An aspartate in a loop, flanked by serine and lysine, stood out at this site on a nonstructural protein from Microvirus sp. Nearby were a helix bearing glutamates and a valine, and strands offering hydrophobic side chains. The binder was an antibody Fv, numbered here sequentially along each chain.

Target: MKLKLFVVYDAKTESYGVPFFRDFTANAIREWAEVASNKSDKQNQIAKFPADFNLFEIGSFEQATGSLEIYEAKYSLGLASEHVKQDLVPQN

Starting Fv: VH: EVQLVESGGGLVQPGGSLRLSCAASGFSFFFYKMNWVRQAPGKGLEWVANIDGLSDSTYYVDSVRGRFTISRDNAKNSLYLQMNSLRAEDTAVYYCARGPSSFFAEDTNPFYYWGQGTLVTVSS VL: DIQMTQSPSTLSASVGDRVTITCRASQSISNNLAWYQQKPRKAPKLLIYKASTLESGVPSRFSGSGSGTEFTLTISSLQPDDFATYYCQQDYSYPWTFGGGTKVEIK

Co-folded model of the target and the binder:
Amino acid sequence: MKLKLFVVYDAKTESYGVPFFRDFTANAIREWAEVASNKSDKQNQIAKFPADFNLFEIGSFEQATGSLEIYEAKYSLGLASEHVKQDLVPQN
Amino acid sequence: EVQLVESGGGLVQPGGSLRLSCAASGFSFFFYKMNWVRQAPGKGLEWVANIDGLSDSTYYVDSVRGRFTISRDNAKNSLYLQMNSLRAEDTAVYYCARGPSSFFAEDTNPFYYWGQGTLVTVSS
Amino acid sequence: DIQMTQSPSTLSASVGDRVTITCRASQSISNNLAWYQQKPRKAPKLLIYKASTLESGVPSRFSGSGSGTEFTLTISSLQPDDFATYYCQQDYSYPWTFGGGTKVEIK
Repeated sequence: MKLKLFVVYDAKTESYGVPFFRDFTANAIREWAEVASNKSDKQNQIAKFPADFNLFEIGSFEQATGSLEIYEAKYSLGLASEHVKQDLVPQN
Repeated sequence: EVQLVESGGGLVQPGGSLRLSCAASGFSFFFYKMNWVRQAPGKGLEWVANIDGLSDSTYYVDSVRGRFTISRDNAKNSLYLQMNSLRAEDTAVYYCARGPSSFFAEDTNPFYYWGQGTLVTVSS
Repeated sequence: DIQMTQSPSTLSASVGDRVTITCRASQSISNNLAWYQQKPRKAPKLLIYKASTLESGVPSRFSGSGSGTEFTLTISSLQPDDFATYYCQQDYSYPWTFGGGTKVEIK
């Protein structure tokens, strides 16, 4: 199974957070959108300042071989501000 | 609203096992370190274990290491404590507590939100 | 393990009094100290972290000070809602440890 490796960049501190793995990039993006949209959580700095945080995919890990690949360039999955969820309004 | 609701407490004999659960809502569960903290009746607070939301790294107080296992299921927004080989001194109210975000390299680890606790009684 | 010694263990005070609670660490913990309030049969509530940073929604009559090994929680003018047990907690190194508590009782 190939796990994908992600990191969040904080433009205010000019630093990266702790890297983490997910089994699919789509799951990381879904989680990113959820955290970006939860403004009611007073400790959620990502939702408070969504233009300051960027999610990157930076590599992969193949569980069958133990091989870790780090990409030549970090692949941006977007600022938190680009992932704020919008409510869908039903049509009559 | 941040909510933490513990369950699974009860009466168990020494040497027995229990599994505690904590249901989380109102926040992005996977972004936060989660903790178990216990309080024996009429006594003070004791931190038991925590688990990081990003790396799943775990830490335990020495008195429970090897007997208790903390785990989480981020898809279900749930924290667990598997307690094996229970002893009388494990009798306590067990609280689920949310720590700081795992995304930022925080040098502080307070317990920002607490559940109402679940009572574990270990008695013959 | 870092031992946290809290004093006094019990304190009697009247509404309007200035109350000071002390917490001492067995080694330097920088500013890695939090304070909690707990009422009977309730979960603890975070008051202060990083020794002196007031948690959101906590009344300004609460304040924290200190660094290294000695820390204080001060209530500038005690209110009826402040009768509770108070705990300090270090978060400098594992295992996280608490003080023994200070019960603030009405005089």

All structures and effects on binding were computed, and none was measured. Initially, heavy-chain Arg98 and Tyr32 engaged that aspartate, the target's Asp41, while CDR-H1 lay along the helix and CDR-H3 reached the hydrophobic patch. Each variant was built on the incumbent, the best design so far, and compared with it.

## Variant 1: positions 98 and 104

With threonine in place of heavy-chain Arg98 and isoleucine in place of Phe104, the target was predicted to be held about as tightly. Arg98 had formed a salt bridge with target Asp41, and Phe104 had rested against target Gln45, Ile46 and Phe53. The variant could not be placed reliably, so the tie said little about either position. The starting design stayed.

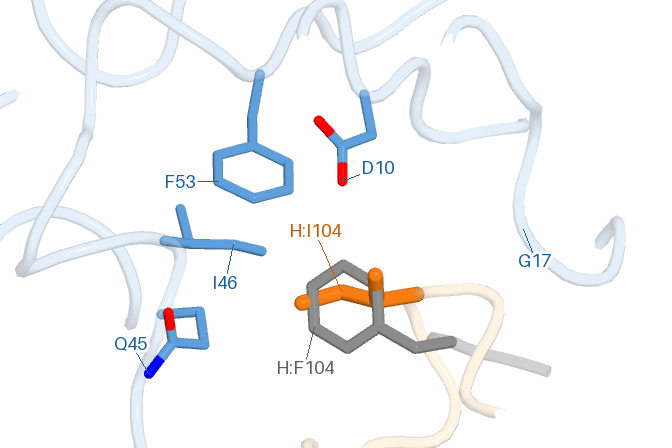
Isoleucine (orange) in place of heavy-chain Phe104 (gray), with target residues including Gln45, Ile46 and Phe53 in blue. Throughout, dashed lines are the polar contacts of just the one model drawn; the text counts only contacts that most of the models share.

## Variant 2: position 28

Histidine in place of heavy-chain Ser28 was, in a word, worse for predicted binding. The serine, in CDR-H1, had touched Val35 on the target's helix. A bulkier polar ring may have suited that valine poorly, but there was no dependable model to check.

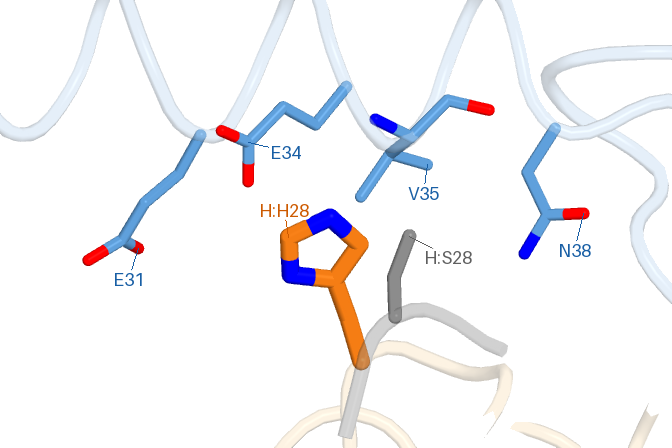
Histidine in place of heavy-chain Ser28, near target Glu34 and Val35.

## Variant 3: positions 28 and 55

Leucine in place of heavy-chain Ser28, with glutamine in place of Ser55, raised predicted affinity greatly. Leu28 covered target Glu34 as well as Val35. In CDR-H2, where Ser55 had made no lasting contact, Gln55 met target Phe20 and Phe21 and hydrogen-bonded to the latter's backbone. Heavy-chain Phe30 and Phe103 also reached Val35, though Phe103 left Phe20. Extra buried surface and the hydrogen bond could both have helped, and this pair became the incumbent.

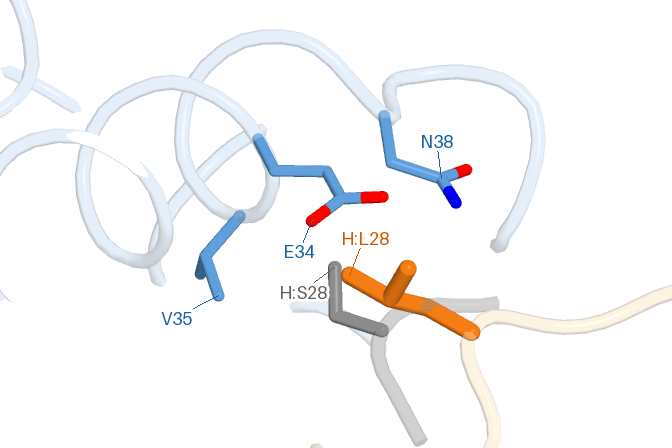
Leucine in place of heavy-chain Ser28, beside target Glu34, Val35 and Asn38.

## Variant 4: position 103

The variant with methionine in place of heavy-chain Phe103 was a weaker predicted binder than the incumbent. The CDR-H3 ring had nestled among target Val8, Trp32, Val35 and Ile46; methionine kept only Val8 and Ile46, and CDR-H1 contacts rearranged. A slender, flexible side chain probably filled this hydrophobic pocket less well.

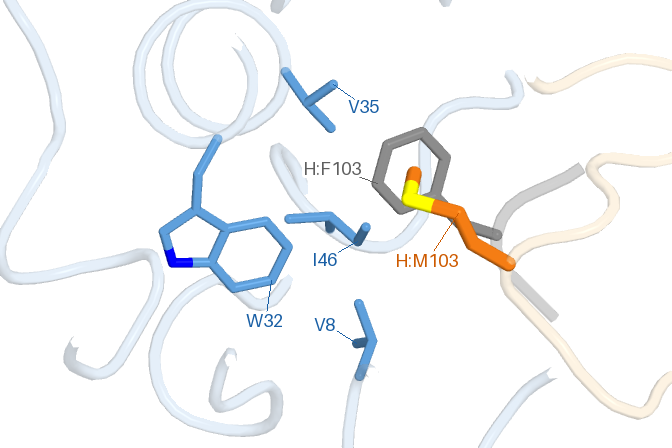
Methionine in place of heavy-chain Phe103, among target Val8, Trp32, Val35 and Ile46.

## Variant 5: positions 53 and 112

Where asparagine stood in place of heavy-chain Gly53 and alanine in place of Tyr112, predicted affinity fell sharply. Gly53 had grazed target Arg22, and Tyr112 had lain against target Gln43. Crowding in CDR-H2 or the missing ring could have been responsible, but the complex was too uncertain to tell.

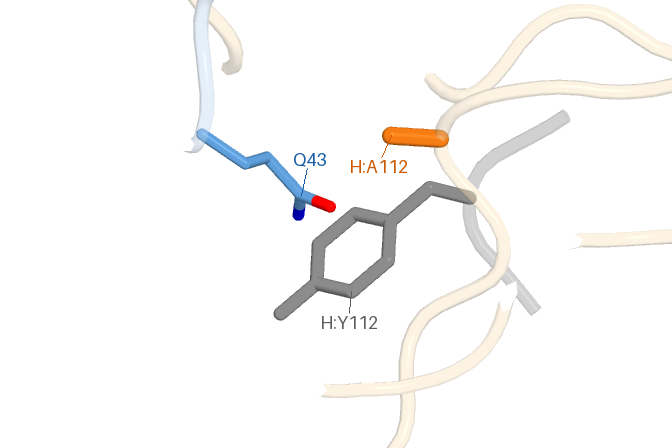
Alanine in place of heavy-chain Tyr112, near target Gln43.

## Variant 6: positions 28 and 103

For tyrosine in place of heavy-chain Leu28 plus methionine in place of Phe103, the computed verdict was strongly detrimental. The changes disturbed the contact with target Glu34 and Val35 and the pocket beside it, and no trustworthy arrangement emerged. Methionine alone had cost less, suggesting that the large ring at 28 added to the damage.

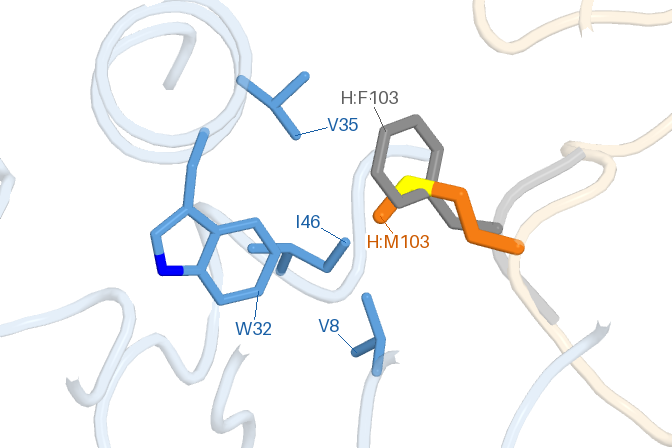
Methionine in place of heavy-chain Phe103, with target Val8, Trp32, Val35 and Ile46.

## Variant 7: position 112

With leucine in place of heavy-chain Tyr112, the target was expected to be held more weakly. Both residues leaned on target Gln43, so the contacts did not explain the loss. Perhaps a flat ring matched the glutamine's amide better than a branched side chain.

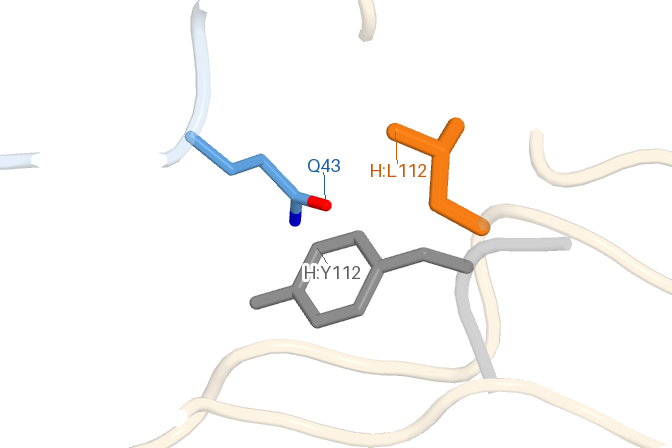
Leucine in place of heavy-chain Tyr112, against target Gln43.

## Variant 8: positions 28 and 53

Threonine in place of heavy-chain Leu28, with tyrosine in place of Gly53, came out worse in the prediction. Threonine retained target Val35 but not Glu34, while Tyr53 found target Phe20. The binder shifted, and heavy-chain Tyr32 lost its hydrogen bond to Asp41. The new aromatic contact apparently did not compensate, though neither change could be blamed individually.

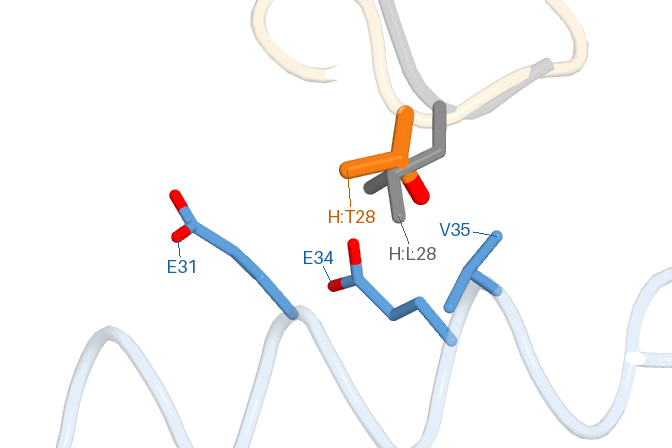
Threonine in place of heavy-chain Leu28 near target Glu31, Glu34 and Val35, with the old binder laid onto the new pose.

## Variant 9: positions 32 and 55

Isoleucine in place of heavy-chain Tyr32, with tyrosine in place of light-chain Glu55, lowered predicted affinity. Tyr32 had touched and hydrogen-bonded to target Asp41; isoleucine, lacking the reach and the hydroxyl, made no stable contact. The new light-chain tyrosine only brushed target Gln43, to which heavy-chain Arg98 lost its hydrogen bond. New backbone hydrogen bonds to target Val18 and Pro19 seemed insufficient recompense.

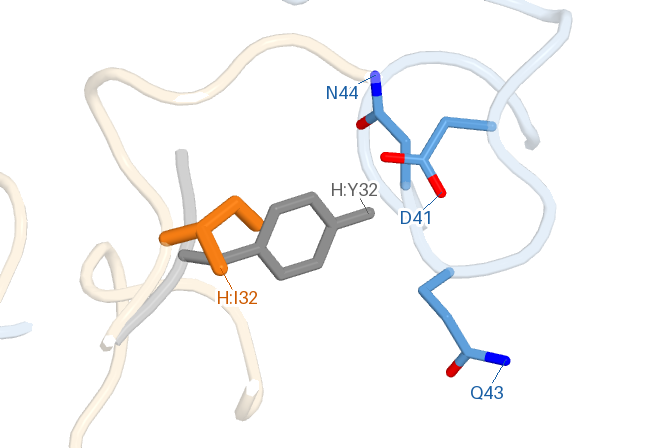
Isoleucine in place of heavy-chain Tyr32, near target Asp41, Gln43 and Asn44.

## Variant 10: position 32

Set against the incumbent, the variant with threonine in place of heavy-chain Tyr32 was a much weaker predicted binder. Its position on the target was unresolved. Threonine retained a hydroxyl, but presumably one too close to the backbone to reach target Asp41, and it offered none of the ring's bulk.

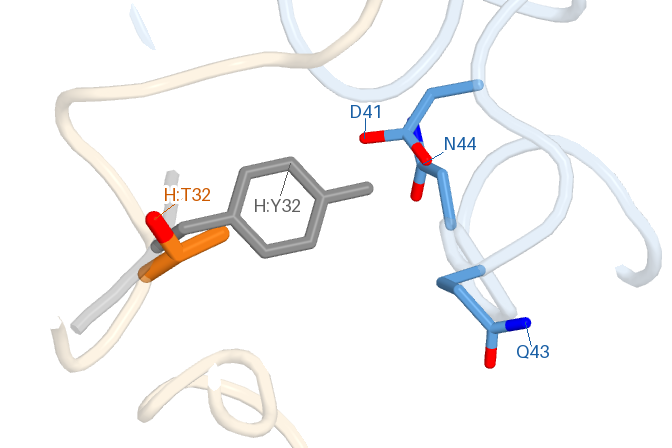
Threonine in place of heavy-chain Tyr32, with target Asp41, Gln43 and Asn44.

## Variant 11: position 28

Where serine returned in place of heavy-chain Leu28, modelled affinity slipped. Serine merely skimmed target Glu34, Val35 and Asn38, and heavy-chain Phe103 lost Val35. Because Gln55 remained, this showed that leucine made a contribution of its own, probably by covering the helix with nonpolar surface.

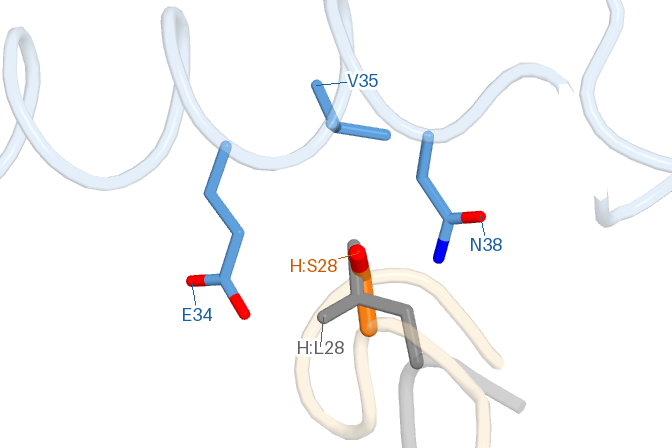
Serine in place of heavy-chain Leu28, beside target Glu34, Val35 and Asn38.

## Variant 12: positions 98 and 112

Asparagine in place of both heavy-chain Arg98 and Tyr112 drew a detrimental computed verdict. The short, neutral Asn98 gave up the salt bridge to target Asp41 and the hydrogen bond to Gln43. Asn112 still touched Gln43 and added its own hydrogen bond, while heavy-chain Phe103 traded target Trp32 for Phe20. The lost charge pair was a plausible cause, but so was the lost ring.

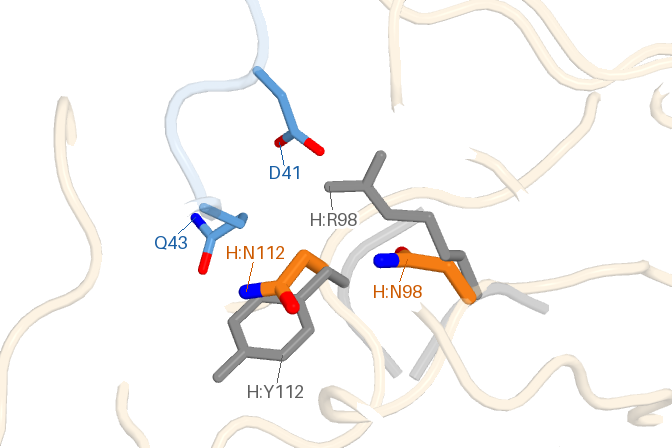
Asparagines in place of heavy-chain Arg98 and Tyr112, near target Asp41 and Gln43.

## Variant 13: position 30

With arginine in place of heavy-chain Phe30, the predicted hold on the target was far weaker. The phenylalanine had rested on target Glu31 and Val35. Nearby glutamates might have welcomed arginine, but target Arg22 was also close and may have repelled it. Without a reliable complex, that remained conjecture.

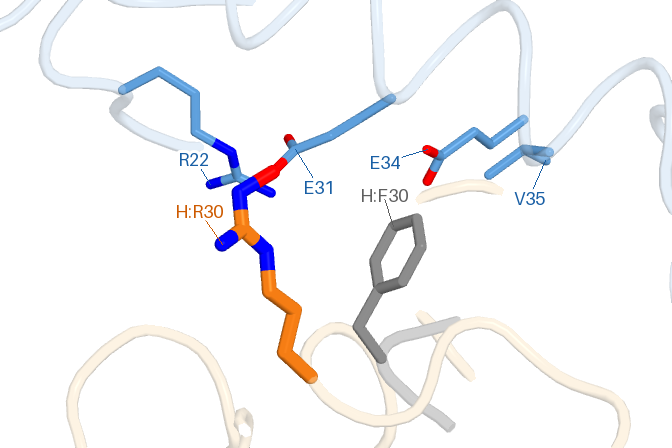
Arginine in place of heavy-chain Phe30, near target Arg22, Glu31, Glu34 and Val35.

## Variant 14: position 30

Isoleucine in place of heavy-chain Phe30 was, in a word, better for predicted binding. It left target Glu31 and Val35 and only grazed Arg22, so its own contacts did not explain the gain. The binder shifted: heavy-chain Val2 met Asp41, the Gly26 backbone hydrogen-bonded to Asn38, and Leu28 reached Glu31, while Phe31 left Val35, Asn44 and Ile46. A smaller nonpolar residue may have let CDR-H1 settle more comfortably, although similar contacts had appeared in weaker variants. This became the incumbent.

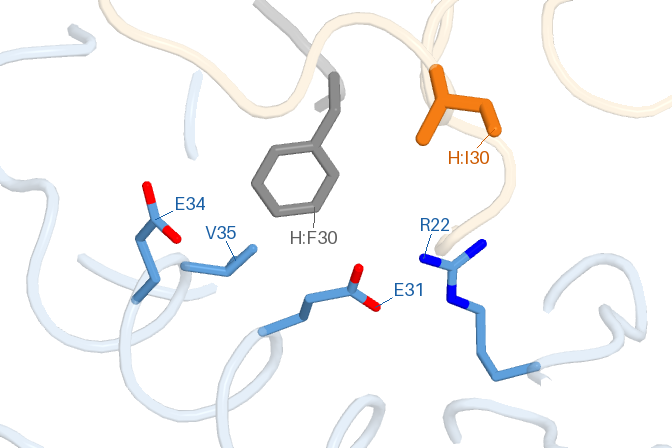
Isoleucine in place of heavy-chain Phe30, near target Arg22, Glu31 and Val35.

## Variant 15: positions 31 and 102

Aspartate in place of heavy-chain Phe31, with histidine in place of Ser102, lowered predicted affinity severely. Phe31 had lain against target Phe20 and Glu31. Aspartate formed a salt bridge with Arg22 but brought its negative charge close to Glu31. His102 kept the backbone hydrogen bond to target Val18 and added contact with Phe20. Repulsion and lost aromatic packing seemed the likeliest causes, though histidine could not be excluded.

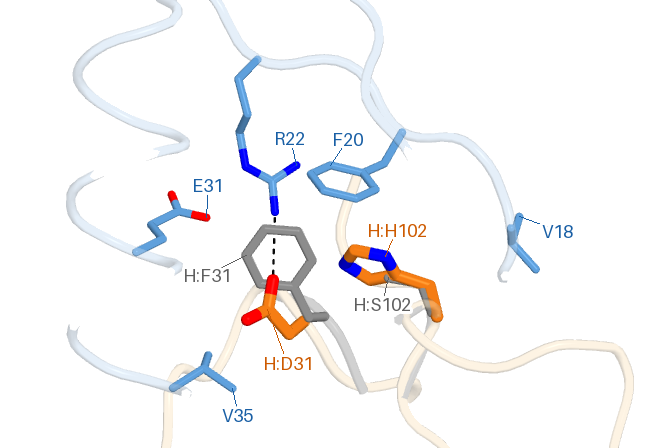
Aspartate in place of heavy-chain Phe31 and histidine in place of Ser102, with target Val18, Phe20, Arg22 and Glu31.

## Variant 16: positions 104 and 105

The variant with isoleucine in place of heavy-chain Phe104 and arginine in place of Ala105 was a stronger predicted binder. Ile104 kept target Gln45 and Phe53 but released Ile46. Alanine had only brushed target Ser15, Tyr16 and Gly17, whereas arginine settled against Ser15. Heavy-chain Ser102 closed on Val18, and Leu28 left Val35. CDR-H3 may have fitted this edge more snugly, but the credit belonged to the pair, which was carried forward.

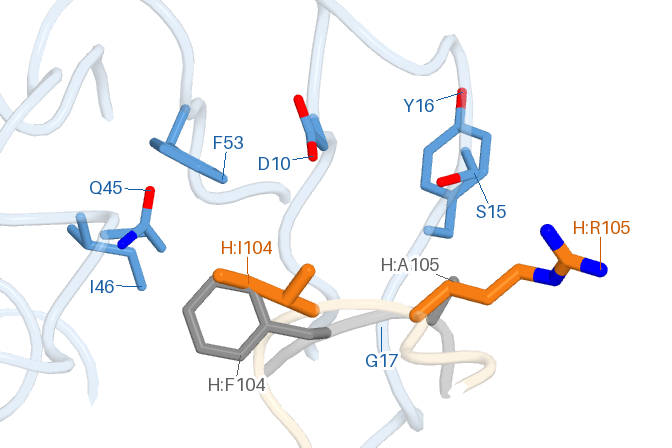
Isoleucine in place of heavy-chain Phe104 and arginine in place of Ala105, near target Ser15, Gln45, Ile46 and Phe53.

## Variant 17: position 32

Where leucine stood in place of heavy-chain Tyr32, computed affinity dropped steeply. By now the tyrosine only grazed target Asp41, and leucine made no persistent contact. Heavy-chain Leu28 regained Val35 and Tyr112 lost Lys42. These modest differences hardly explained the loss; the ring may also have supported the binder's own loops.

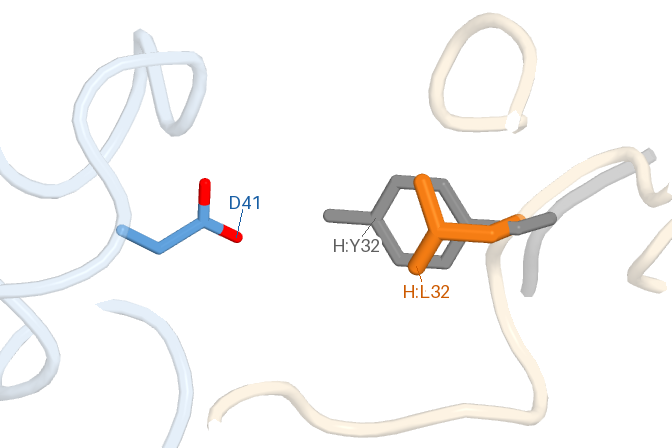
Leucine in place of heavy-chain Tyr32, near target Asp41.

## The resulting design

Variant 16 was the best overall, with a confidently modelled interface and far better predicted binding than the start. It carried heavy-chain Leu28, Ile30, Gln55, Ile104 and Arg105.

Final Fv: VH: EVQLVESGGGLVQPGGSLRLSCAASGFLFIFYKMNWVRQAPGKGLEWVANIDGLQDSTYYVDSVRGRFTISRDNAKNSLYLQMNSLRAEDTAVYYCARGPSSFIREDTNPFYYWGQGTLVTVSS VL: DIQMTQSPSTLSASVGDRVTITCRASQSISNNLAWYQQKPRKAPKLLIYKASTLESGVPSRFSGSGSGTEFTLTISSLQPDDFATYYCQQDYSYPWTFGGGTKVEIK

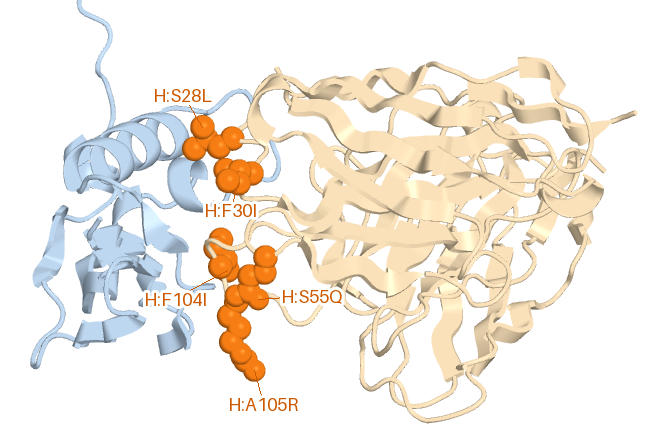
The final complex, with the target pale blue, the binder pale orange and side chains differing from the start as orange spheres.

The predictions favored nonpolar coverage of the target's helix and hydrophobic patch, chiefly by the heavy chain. That meant leucine at 28 against Glu31 and Glu34, isoleucine at 30, and phenylalanines at 31 against Phe20 and at 103 among Val8, Val35 and Ile46. Ile104 and Arg105 were favored as a pair, near Phe53 and Ser15. Gln55 was retained but had no firm contact in the final model.

At the target's Asp41 to Gln43 stretch, the predictions favored keeping heavy-chain Tyr32 and Tyr112, since every variant replacing either fared worse. Arg98 supplied a complementary charge to Asp41, although it was never tested alone. Best avoided were serine or bulky rings at heavy-chain 28, methionine at 103, arginine at 30 and, less certainly, aspartate at 31, where target Arg22 and Glu31 offered a nearby repulsion for either charge.